Our target is a SnoaL-like domain-containing protein from Sphingomonadales: MEELQSREALRHLVATYGHAIDRRNWDLLRTLYHHDAIDDHTPYYCGSVDGYIAWLPGMMANWRATIHTALSAVFAFDGDHAQSEIAARAWHLTLDGARQFVAWGRYADHYERRDGIWRFARRSFILDYSEDLPALGGDDFGSSGVATGCAGAGDPIHSRLSLFSTRGGNA

And here is the starting design, a 69-residue minibinder: LELMLEIIRASGEEEFLEKFEAAYKRFQEAEKEAAENGDEEAQKKLNKAEFELYMIFFRFINHMQRKQQ

Folding the sequences together gives this model.
């Protein structure tokens, strides 16, 4: 029962990581890590979580849209410690809409429960495959009336989910 | 960025190395400008120059993966 609750907390934490990055919600992203955690996306970044969160906004501003997806998760527990392998896909659309870049990989994650709260202690990315593709039909939907996504505060999701506005604050 | 350069050099992919080195010079110039005048425009130029290097590296990795096929 306790392990099941912990597994669900970790699944939510993992899903929130992609959500936070895709919404450019850096305050929310920071809450997913312990203060002394390490994020390793070598060779792009490896270091403290504070450095990672300071570095990410500048890099993510170069994408019109991103979708970071956790595809599968396998967890192992040892008391207040846990580890996972997360199969992941990160889709990126360039600002001009002309190219899409997709990273297929895995996260090797270490978690610790401190004061009853599970957070990342270390998150490292392993690249398995990458795609650099033309993007088709990006601006074709402009006159269609279809709601389309974008990075950050302009995304239509922000006006559709009232319960989410309280999570982006001071959490 | 130095690790990316080391990886590309070790690969023997001369065209990618030439591209990366040229972009790295532009990054270093932008880095110097941002250090001398840290206004918002200088920081945006630096950010874009750094991003260019990451994209060259991403395409290099994709190229190397395709060579294995």
């Amino acid at each position: 029962m306790e392990e099941l609750q912990s597994r669900e907390a970790l699944r939510h934490l993992v899903a929130t990581y992609g959500h936070a990055i895709d919404r450019r919600n850096w305050d929310l992203l920071r809450t997913l890590y312990h203060h002394d955690a390490i994020d390793d996306h070598t060779p792009y970044y490896c270091g403290s979580v504070d450095g990672y969160i300071a570095w990410l906004p500048g890099m993510m501003a170069n994408w019109r849209a991103t979708i970071h997806t956790a595809l599968s998760a396998v967890f192992a527990f040892d008391g207040d410690h846990a580890q996972s392998e997360i199969a992941a896909r990160a889709w990126h659309l360039t600002l001009d809409g002309a190219r899409q870049f997709v990273a297929w990989g895995r996260y090797a994650d270490h978690y610790e429960r401190r004061d009853g709260i599970w957070r990342f202690a270390r998150r490292s990315f392993i690249l398995d495959y990458s795609e650099d593709l033309p993007a088709l039909g990006g601006d074709d939907f402009g006159s269609s009336g279809v709601a389309t996504g974008c990075a950050g505060a302009g995304d239509p999701i922000h006006s559709r989910l009232s319960l989410f506005s309280t999570r982006g604050g001071n959490a | 960025l130095e690790l990316m350069l080391e990886i590309i050099r070790a690969s023997g992919e001369e065209e990618f190395l030439e591209k990366f080195e040229a972009a790295y010079k532009r990054f270093q110039e932008a880095e110097k400008e941002a250090a001398e005048n840290g206004d918002e425009e200088a920081q945006k130029k630096l950010n874009k120059a750094e991003f260019e290097l990451y994209m060259i590296f991403f395409r290099f990795i994709n190229h190397m993966q395709r060579k294995q096929q």

The site combines a helical patch around target Trp55 and Met59, strands carrying Tyr44, Phe101 and residues 128 to 132, and loop residues such as Pro43 and Trp63. The binder meets it mainly with its third helix, helped by Leu3 and Met4 from the first. Every structure and every effect on binding here is a computational prediction, not a measurement.

We begin with Glu50Ser+Tyr54Met+Asn62Lys. Binder Glu50 rests on target Met59, Tyr54 lies against target Tyr44, Trp55 and Met59 and hydrogen-bonds to Trp55, and binder Asn62 grazes target Ser130 and Asp132. Honestly, the prediction looks like a step backward. No reliable pose emerges, so the cause is hard to locate.

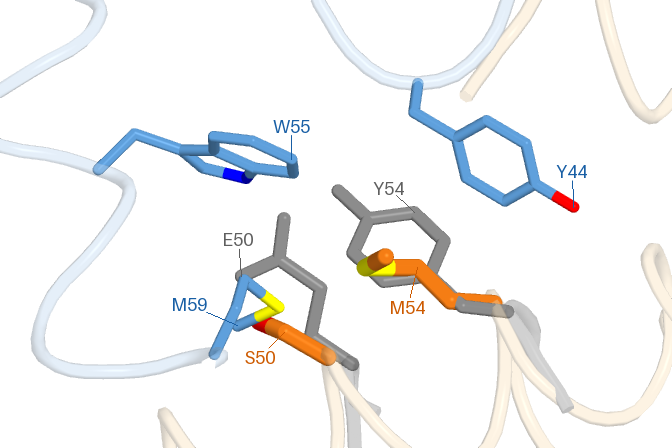
Tyr54Met and Glu50Ser by target Tyr44, Trp55 and Met59, with old side chains gray, new ones orange and the target blue. Throughout, dashed lines are the polar contacts of just the one model drawn; the text follows the consensus of the predictions, so the two can differ.

Next is Met4Val+Phe57Val+Arg59Tyr+Gln69Met. Met4 and Phe57 cover target Pro43 and Tyr44, while Gln69 has no steady partner. Arg59 leans on target Phe101 and forms a salt bridge with Asp132, close to the like-charged Arg99. This variant is predicted to bind worse. Its placement is uncertain, but shrinking two hydrophobic side chains and removing a salt bridge could both hurt.

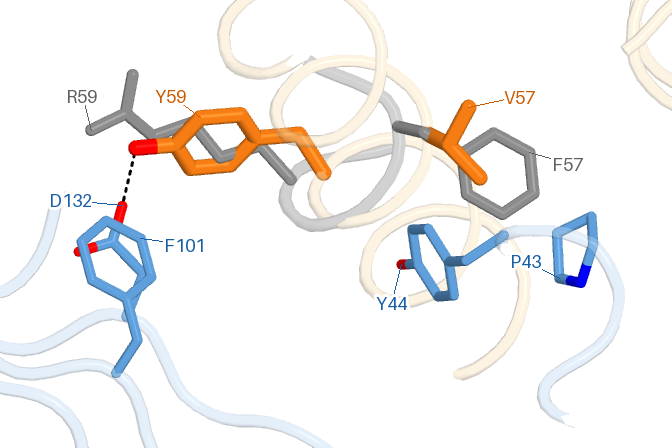
Arg59Tyr and Phe57Val near target Pro43, Tyr44, Phe101 and Asp132.

Tyr54Glu+Phe58Met+Ile61Thr revisits Tyr54 on the Trp55 patch. Phe58 contacts target Phe101, Ser130 and Glu131, and Ile61 brushes Leu127 and Ser130. With these mutations, the binder appears in the model to hold about as tightly, so we keep the starting design. Glu54 retains target Tyr44 and Met59, Met58 retains only Phe101, and Thr61 still just brushes its neighbours. Binder Glu50 picks up a hydrogen bond to target Trp55, perhaps offsetting the losses.

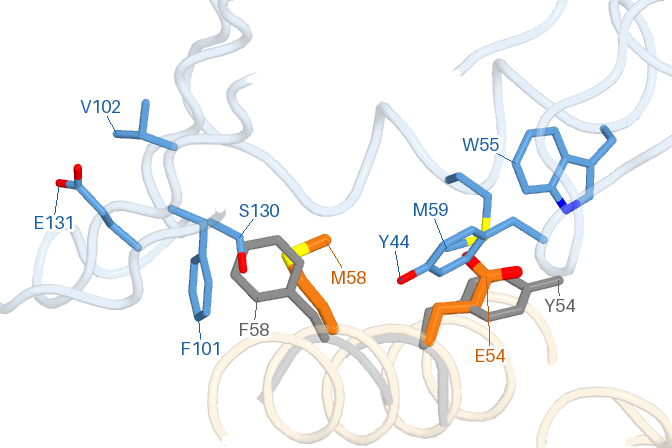
Phe58Met and Tyr54Glu among target Tyr44, Trp55, Met59 and Phe101.

Now consider Phe51Tyr+Arg59Asn+Gln69Met. Phe51 sits against target Asn62 and Trp63, Arg59 pairs with Asp132, and Gln69 is free. Honestly, this looks like a big step backward in the prediction. The model cannot place the binder convincingly; the added hydroxyl and the missing charge are both suspects.

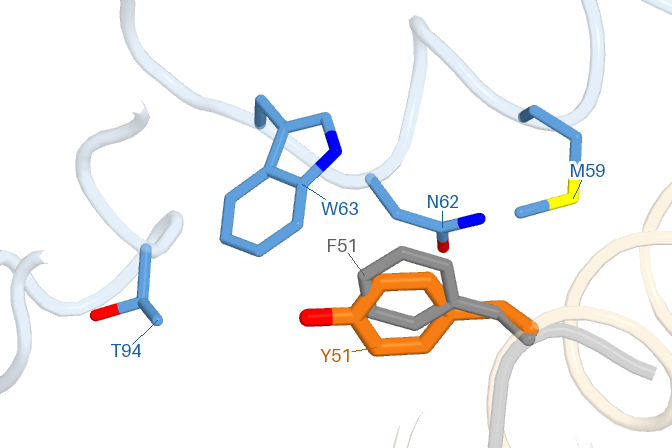
Phe51Tyr beside target Met59, Asn62 and Trp63.

Tyr54Phe+Phe58Trp+Asn62Val alters the ring on target Trp55, the ring on Phe101 and a light contact with Ser130 and Asp132. The variant probably binds better, by the computation, and becomes the best design so far. Trp58 spreads across target His92, Phe101, Val102, Ala103 and Ser130, and Val62 settles against residues 130 to 132. Phe54 keeps its packing, while binder Glu50 takes over the hydrogen bond to Trp55. Binder Gln65 trades its bond to the Ser130 side chain for packing. Fuller coverage of the strands is a plausible reason for the gain.

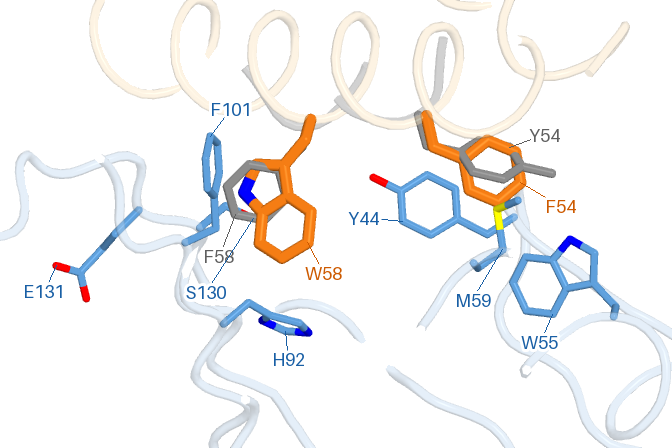
Phe58Trp and Tyr54Phe with target Tyr44, Trp55, Met59, His92 and Phe101.

On that background comes Lys48Gly+Glu50Lys+Phe51Val. Lys48 grazes target Asn62, Glu50 bonds to Trp55, and Phe51 touches Met59, Asn62 and Trp63. With this trio, predicted binding is much weaker. Lys50 loses the hydrogen bond, Val51 falls short of Trp63, and Gly48 has no steady contact. The grip on this patch seems to loosen, and glycine may also destabilize the helix.

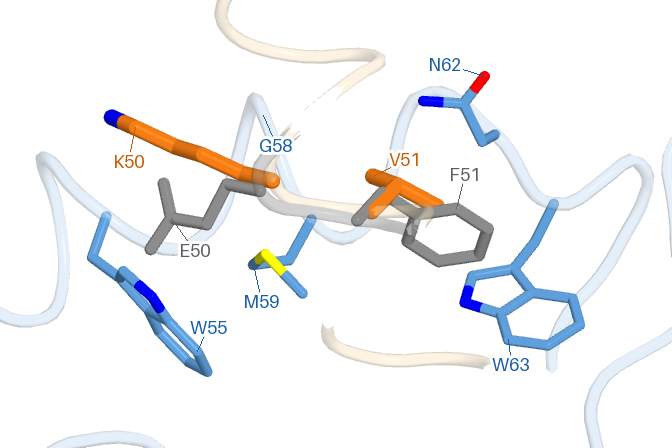
Phe51Val and Glu50Lys facing target Trp55, Met59, Asn62 and Trp63.

Phe54Leu+Phe57Ile+Arg59Glu+Val62Thr changes the rings flanking target Tyr44, the partner of Asp132 and the valine on residues 130 to 132. Honestly, the modelled result is a major setback. Leu54 keeps its partners, but Ile57 loses target Pro43, and the binder's first helix sheds contacts too. Thr62 swaps its packing for a hydrogen bond to Ser130. Glu59 puts a negative charge beside Asp132, likely turning attraction into repulsion.

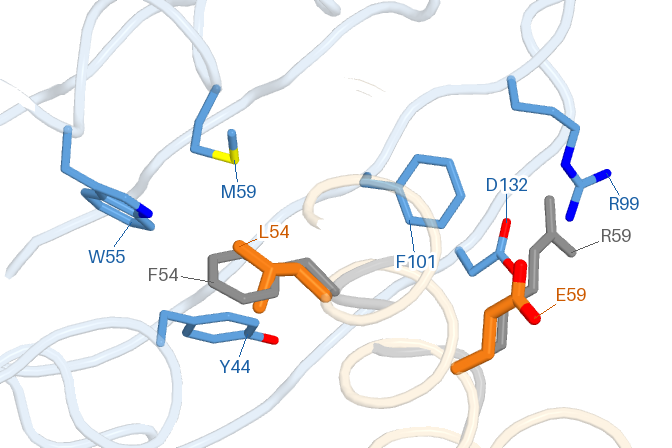
Phe54Leu and Arg59Glu near target Tyr44, Trp55, Phe101 and Asp132.

Phe51Arg+Phe54His+Phe57Asn replaces three rings that together cover target Pro43, Tyr44, Trp55, Met59, Asn62 and Trp63. We expect this variant to bind far worse. No dependable pose is found, presumably because so much hydrophobic surface turns polar at once.

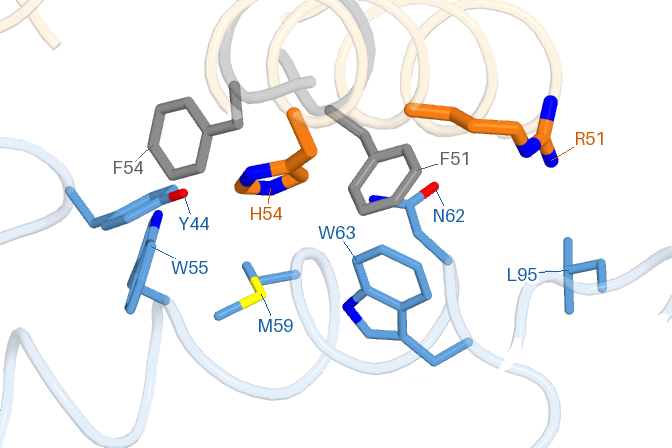
Phe54His and Phe51Arg by target Tyr44, Trp55, Met59 and Trp63.

Ala10Glu+Asn37Lys+Glu41Ala changes a residue in each helix, none in steady contact with the target. With these, computed binding is about the same, and the best design so far stands. The replacements stay clear of the target too, which probably explains it.

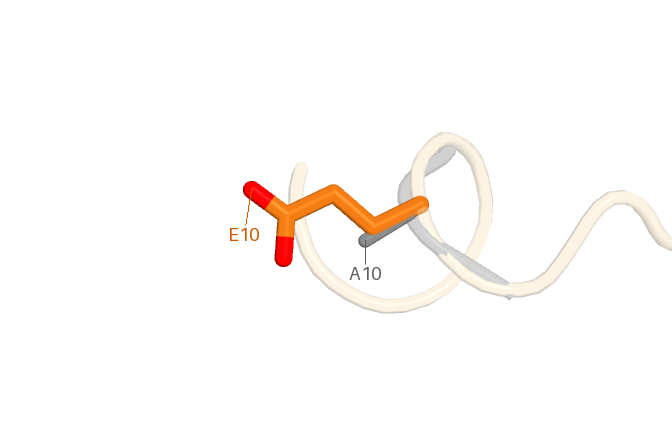
Ala10Glu, with no target residue close enough to draw.

Take Lys48His+Arg59Asp+Arg66Lys. Lys48 and Arg66 only skim target Asn62 and Asp132 respectively, while Arg59 makes the salt bridge. Honestly, the model sees a step backward. His48 still skims Asn62, Lys66 loses touch, and binder Val62 slips off target Glu131. Asp59 gives up Phe101 and sits near Asp132, again suggesting charge repulsion.

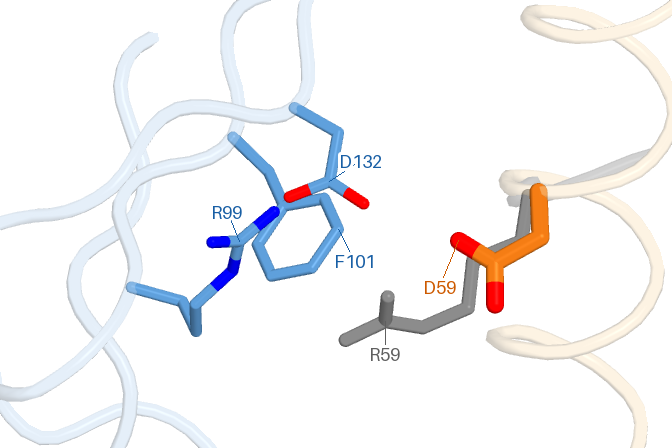
Arg59Asp near target Arg99, Phe101 and Asp132.

In Leu1Met+Glu29Ala+Lys48Arg+Ile56Val, only Lys48 touches the target, lightly, at Asn62. This variant is predicted to bind better, and we carry all four mutations forward. Arg48 now hydrogen-bonds to target Asn62, perhaps thanks to its longer reach and extra donors. That is the only new contact, though the other mutations could help indirectly.

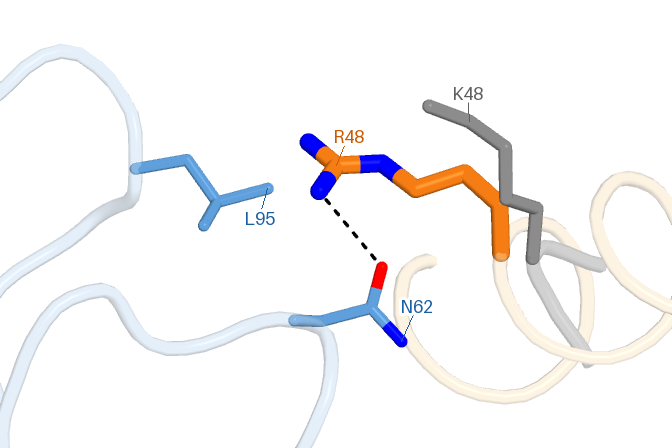
Lys48Arg beside target Asn62 and Leu95.

Then there is Arg48Tyr+Phe51Asp+Phe57Tyr, at the bond to target Asn62, the ring on Met59 and Trp63, and the ring on Pro43 and Tyr44. With this set, the binder is expected to hold far less tightly. There is no trustworthy pose, but a carboxylate would be a poor match for the hydrophobic neighbours of binder position 51.

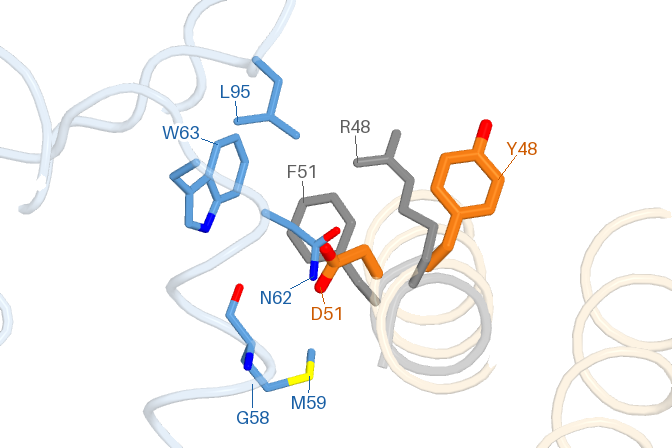
Phe51Asp and Arg48Tyr, laid onto the earlier design's pose, near target Met59, Asn62 and Trp63.

Ala42Ser+Phe51Trp+Ile61Thr returns to the ring on target Met59, Asn62 and Trp63. Ala42 has no steady contact, and Ile61 brushes target Leu127 and Ser130. Honestly, the prediction looks like an improvement, and this is now the best design so far. Trp51 keeps the same partners, offering them a broader ring. Thr61 hydrogen-bonds to Ser130, which it did not do in the earlier mutant. Either could help, even though binder Trp58 loses target Ser130 and Val62 loses Asp132.

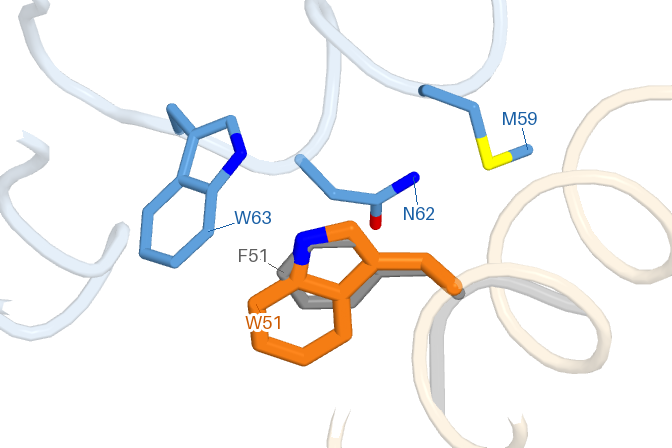
Phe51Trp against target Met59, Asn62 and Trp63.

Next comes Phe54Tyr+Met55Tyr+Trp58Lys+Arg59Met. Phe54 sits on target Trp55, and binder Met55 spans target Trp63 and Phe101. Trp58 covers the Phe101 patch and bonds to the Glu131 backbone, while Arg59 pairs with Asp132. The variant probably binds far worse, says the model, which finds no convincing pose. Tyrosine at 54 was compatible with the starting interface, so suspicion falls more on the other three.

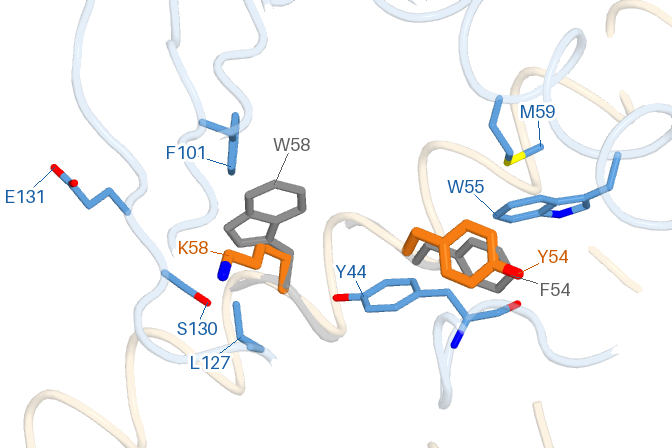
Trp58Lys and Phe54Tyr, laid onto the earlier design's pose, near target Tyr44, Trp55, Phe101 and Glu131.

In Asn47Gly+Arg48Lys+Trp58Phe, Asn47 rests on target Gly58, Arg48 bonds to Asn62, and Trp58 lies across the strands. With these changes, predicted binding drops sharply. Gly47 and Lys48 barely reach the target. Phe58 contacts only Phe101 and Ser130 and cannot donate the hydrogen bond to Glu131. Added packing by binder Thr61 and Val62 apparently does not compensate.

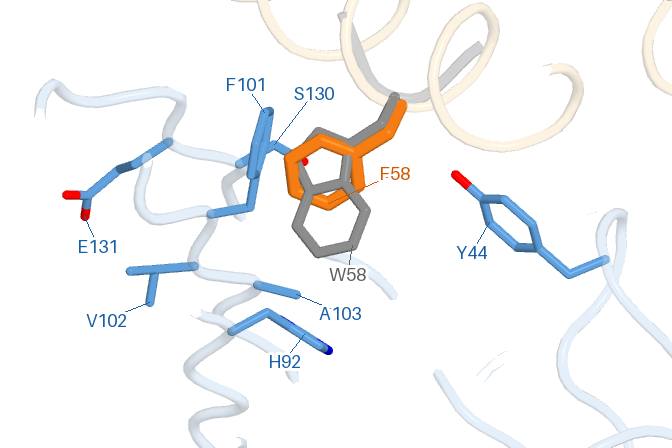
Trp58Phe among target His92, Phe101, Val102, Ala103 and Glu131.

Trp51Phe+Phe57His+Trp58Tyr swaps the rings on target Trp63, Tyr44 and Phe101. Honestly, it computes as a large step backward. Yet Phe51 keeps its partners, His57 adds a hydrogen bond to Tyr44, and Tyr58 bonds to the Val102 and Glu131 backbones. Tyr58 does lose packing on His92, Val102 and Ala103, and binder Val62 leaves Glu131. Extra hydrogen bonds may be a poor substitute for broad hydrophobic contact here.

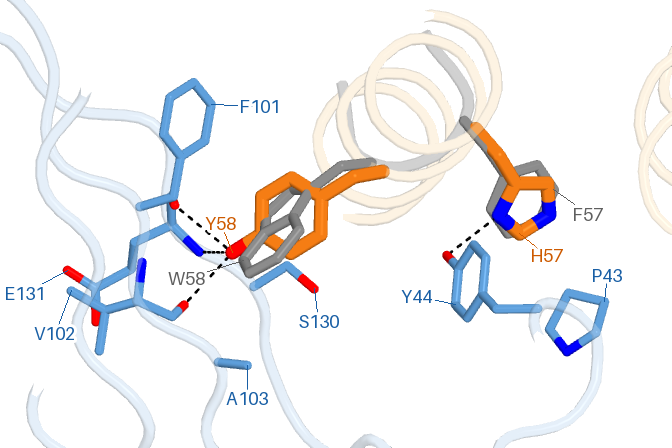
Trp58Tyr and Phe57His near target Pro43, Tyr44, Phe101, Val102 and Glu131.

Now Asn47Arg+Phe57Tyr+Arg59Tyr+Gln65Met. The first three sit on target Gly58, Tyr44 and Asp132 respectively, and Gln65 lies on Tyr129 and Ser130, bonding to the latter's backbone. This variant is expected to bind much worse. Arg47 only grazes target Met59, Tyr57 keeps its partners, Tyr59 retains only Phe101, and Met65 lies on Leu127 and Tyr129 without a hydrogen bond. Binder Arg48 and Trp58 also lose their bonds to Asn62 and Glu131. Those polar losses seem to outweigh new bonds from the binder's backbone to target Tyr44.

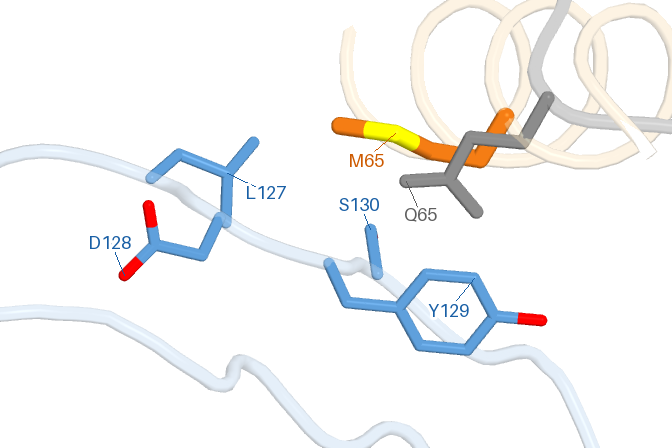
Gln65Met beside target Leu127, Asp128, Tyr129 and Ser130.

The best design overall combines Tyr54Phe+Phe58Trp+Asn62Val, Leu1Met+Glu29Ala+Lys48Arg+Ile56Val and Ala42Ser+Phe51Trp+Ile61Thr. It has a confidently modelled interface and is predicted to bind far better than the start: MELMLEIIRASGEEEFLEKFEAAYKRFQAAEKEAAENGDEESQKKLNRAEWELFMVFWRFTVHMQRKQQ

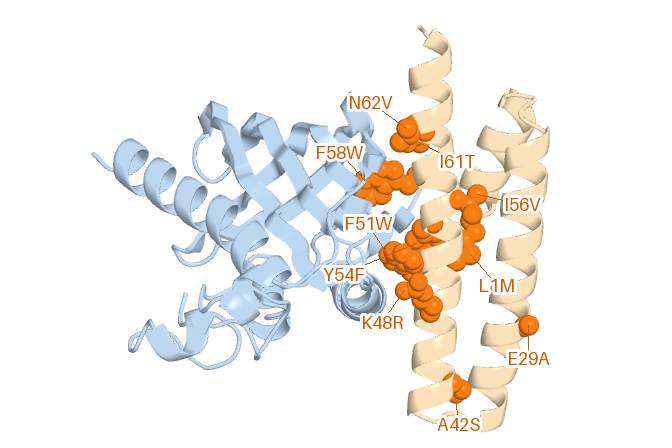
The final complex, with the target pale blue, the binder pale orange and side chains that differ from the start as orange spheres.

So what does this target want? Bearing in mind that no mutation was tested alone, the predictions favor a helix with a broad hydrophobic face: Trp51 on target Met59 and Trp63, Phe54 on Tyr44 and Trp55, Phe57 on Pro43 and Tyr44, and Trp58 across the Phe101 patch. Binder Leu3, Met4, Met55 and Val62 extend that packing. Around it, they favor polar partners: Arg48 for target Asn62, Glu50 for Trp55, Arg59 for Asp132, and Thr61 and Gln65 for Ser130.

They disfavor sets of mutations that put small or charged residues at binder position 51, replace Phe57, remove Trp58 once it is in place, or give up Arg59, whether for an acid or a neutral residue. Position 54 seems more forgiving, since a mutant with glutamate there broke even.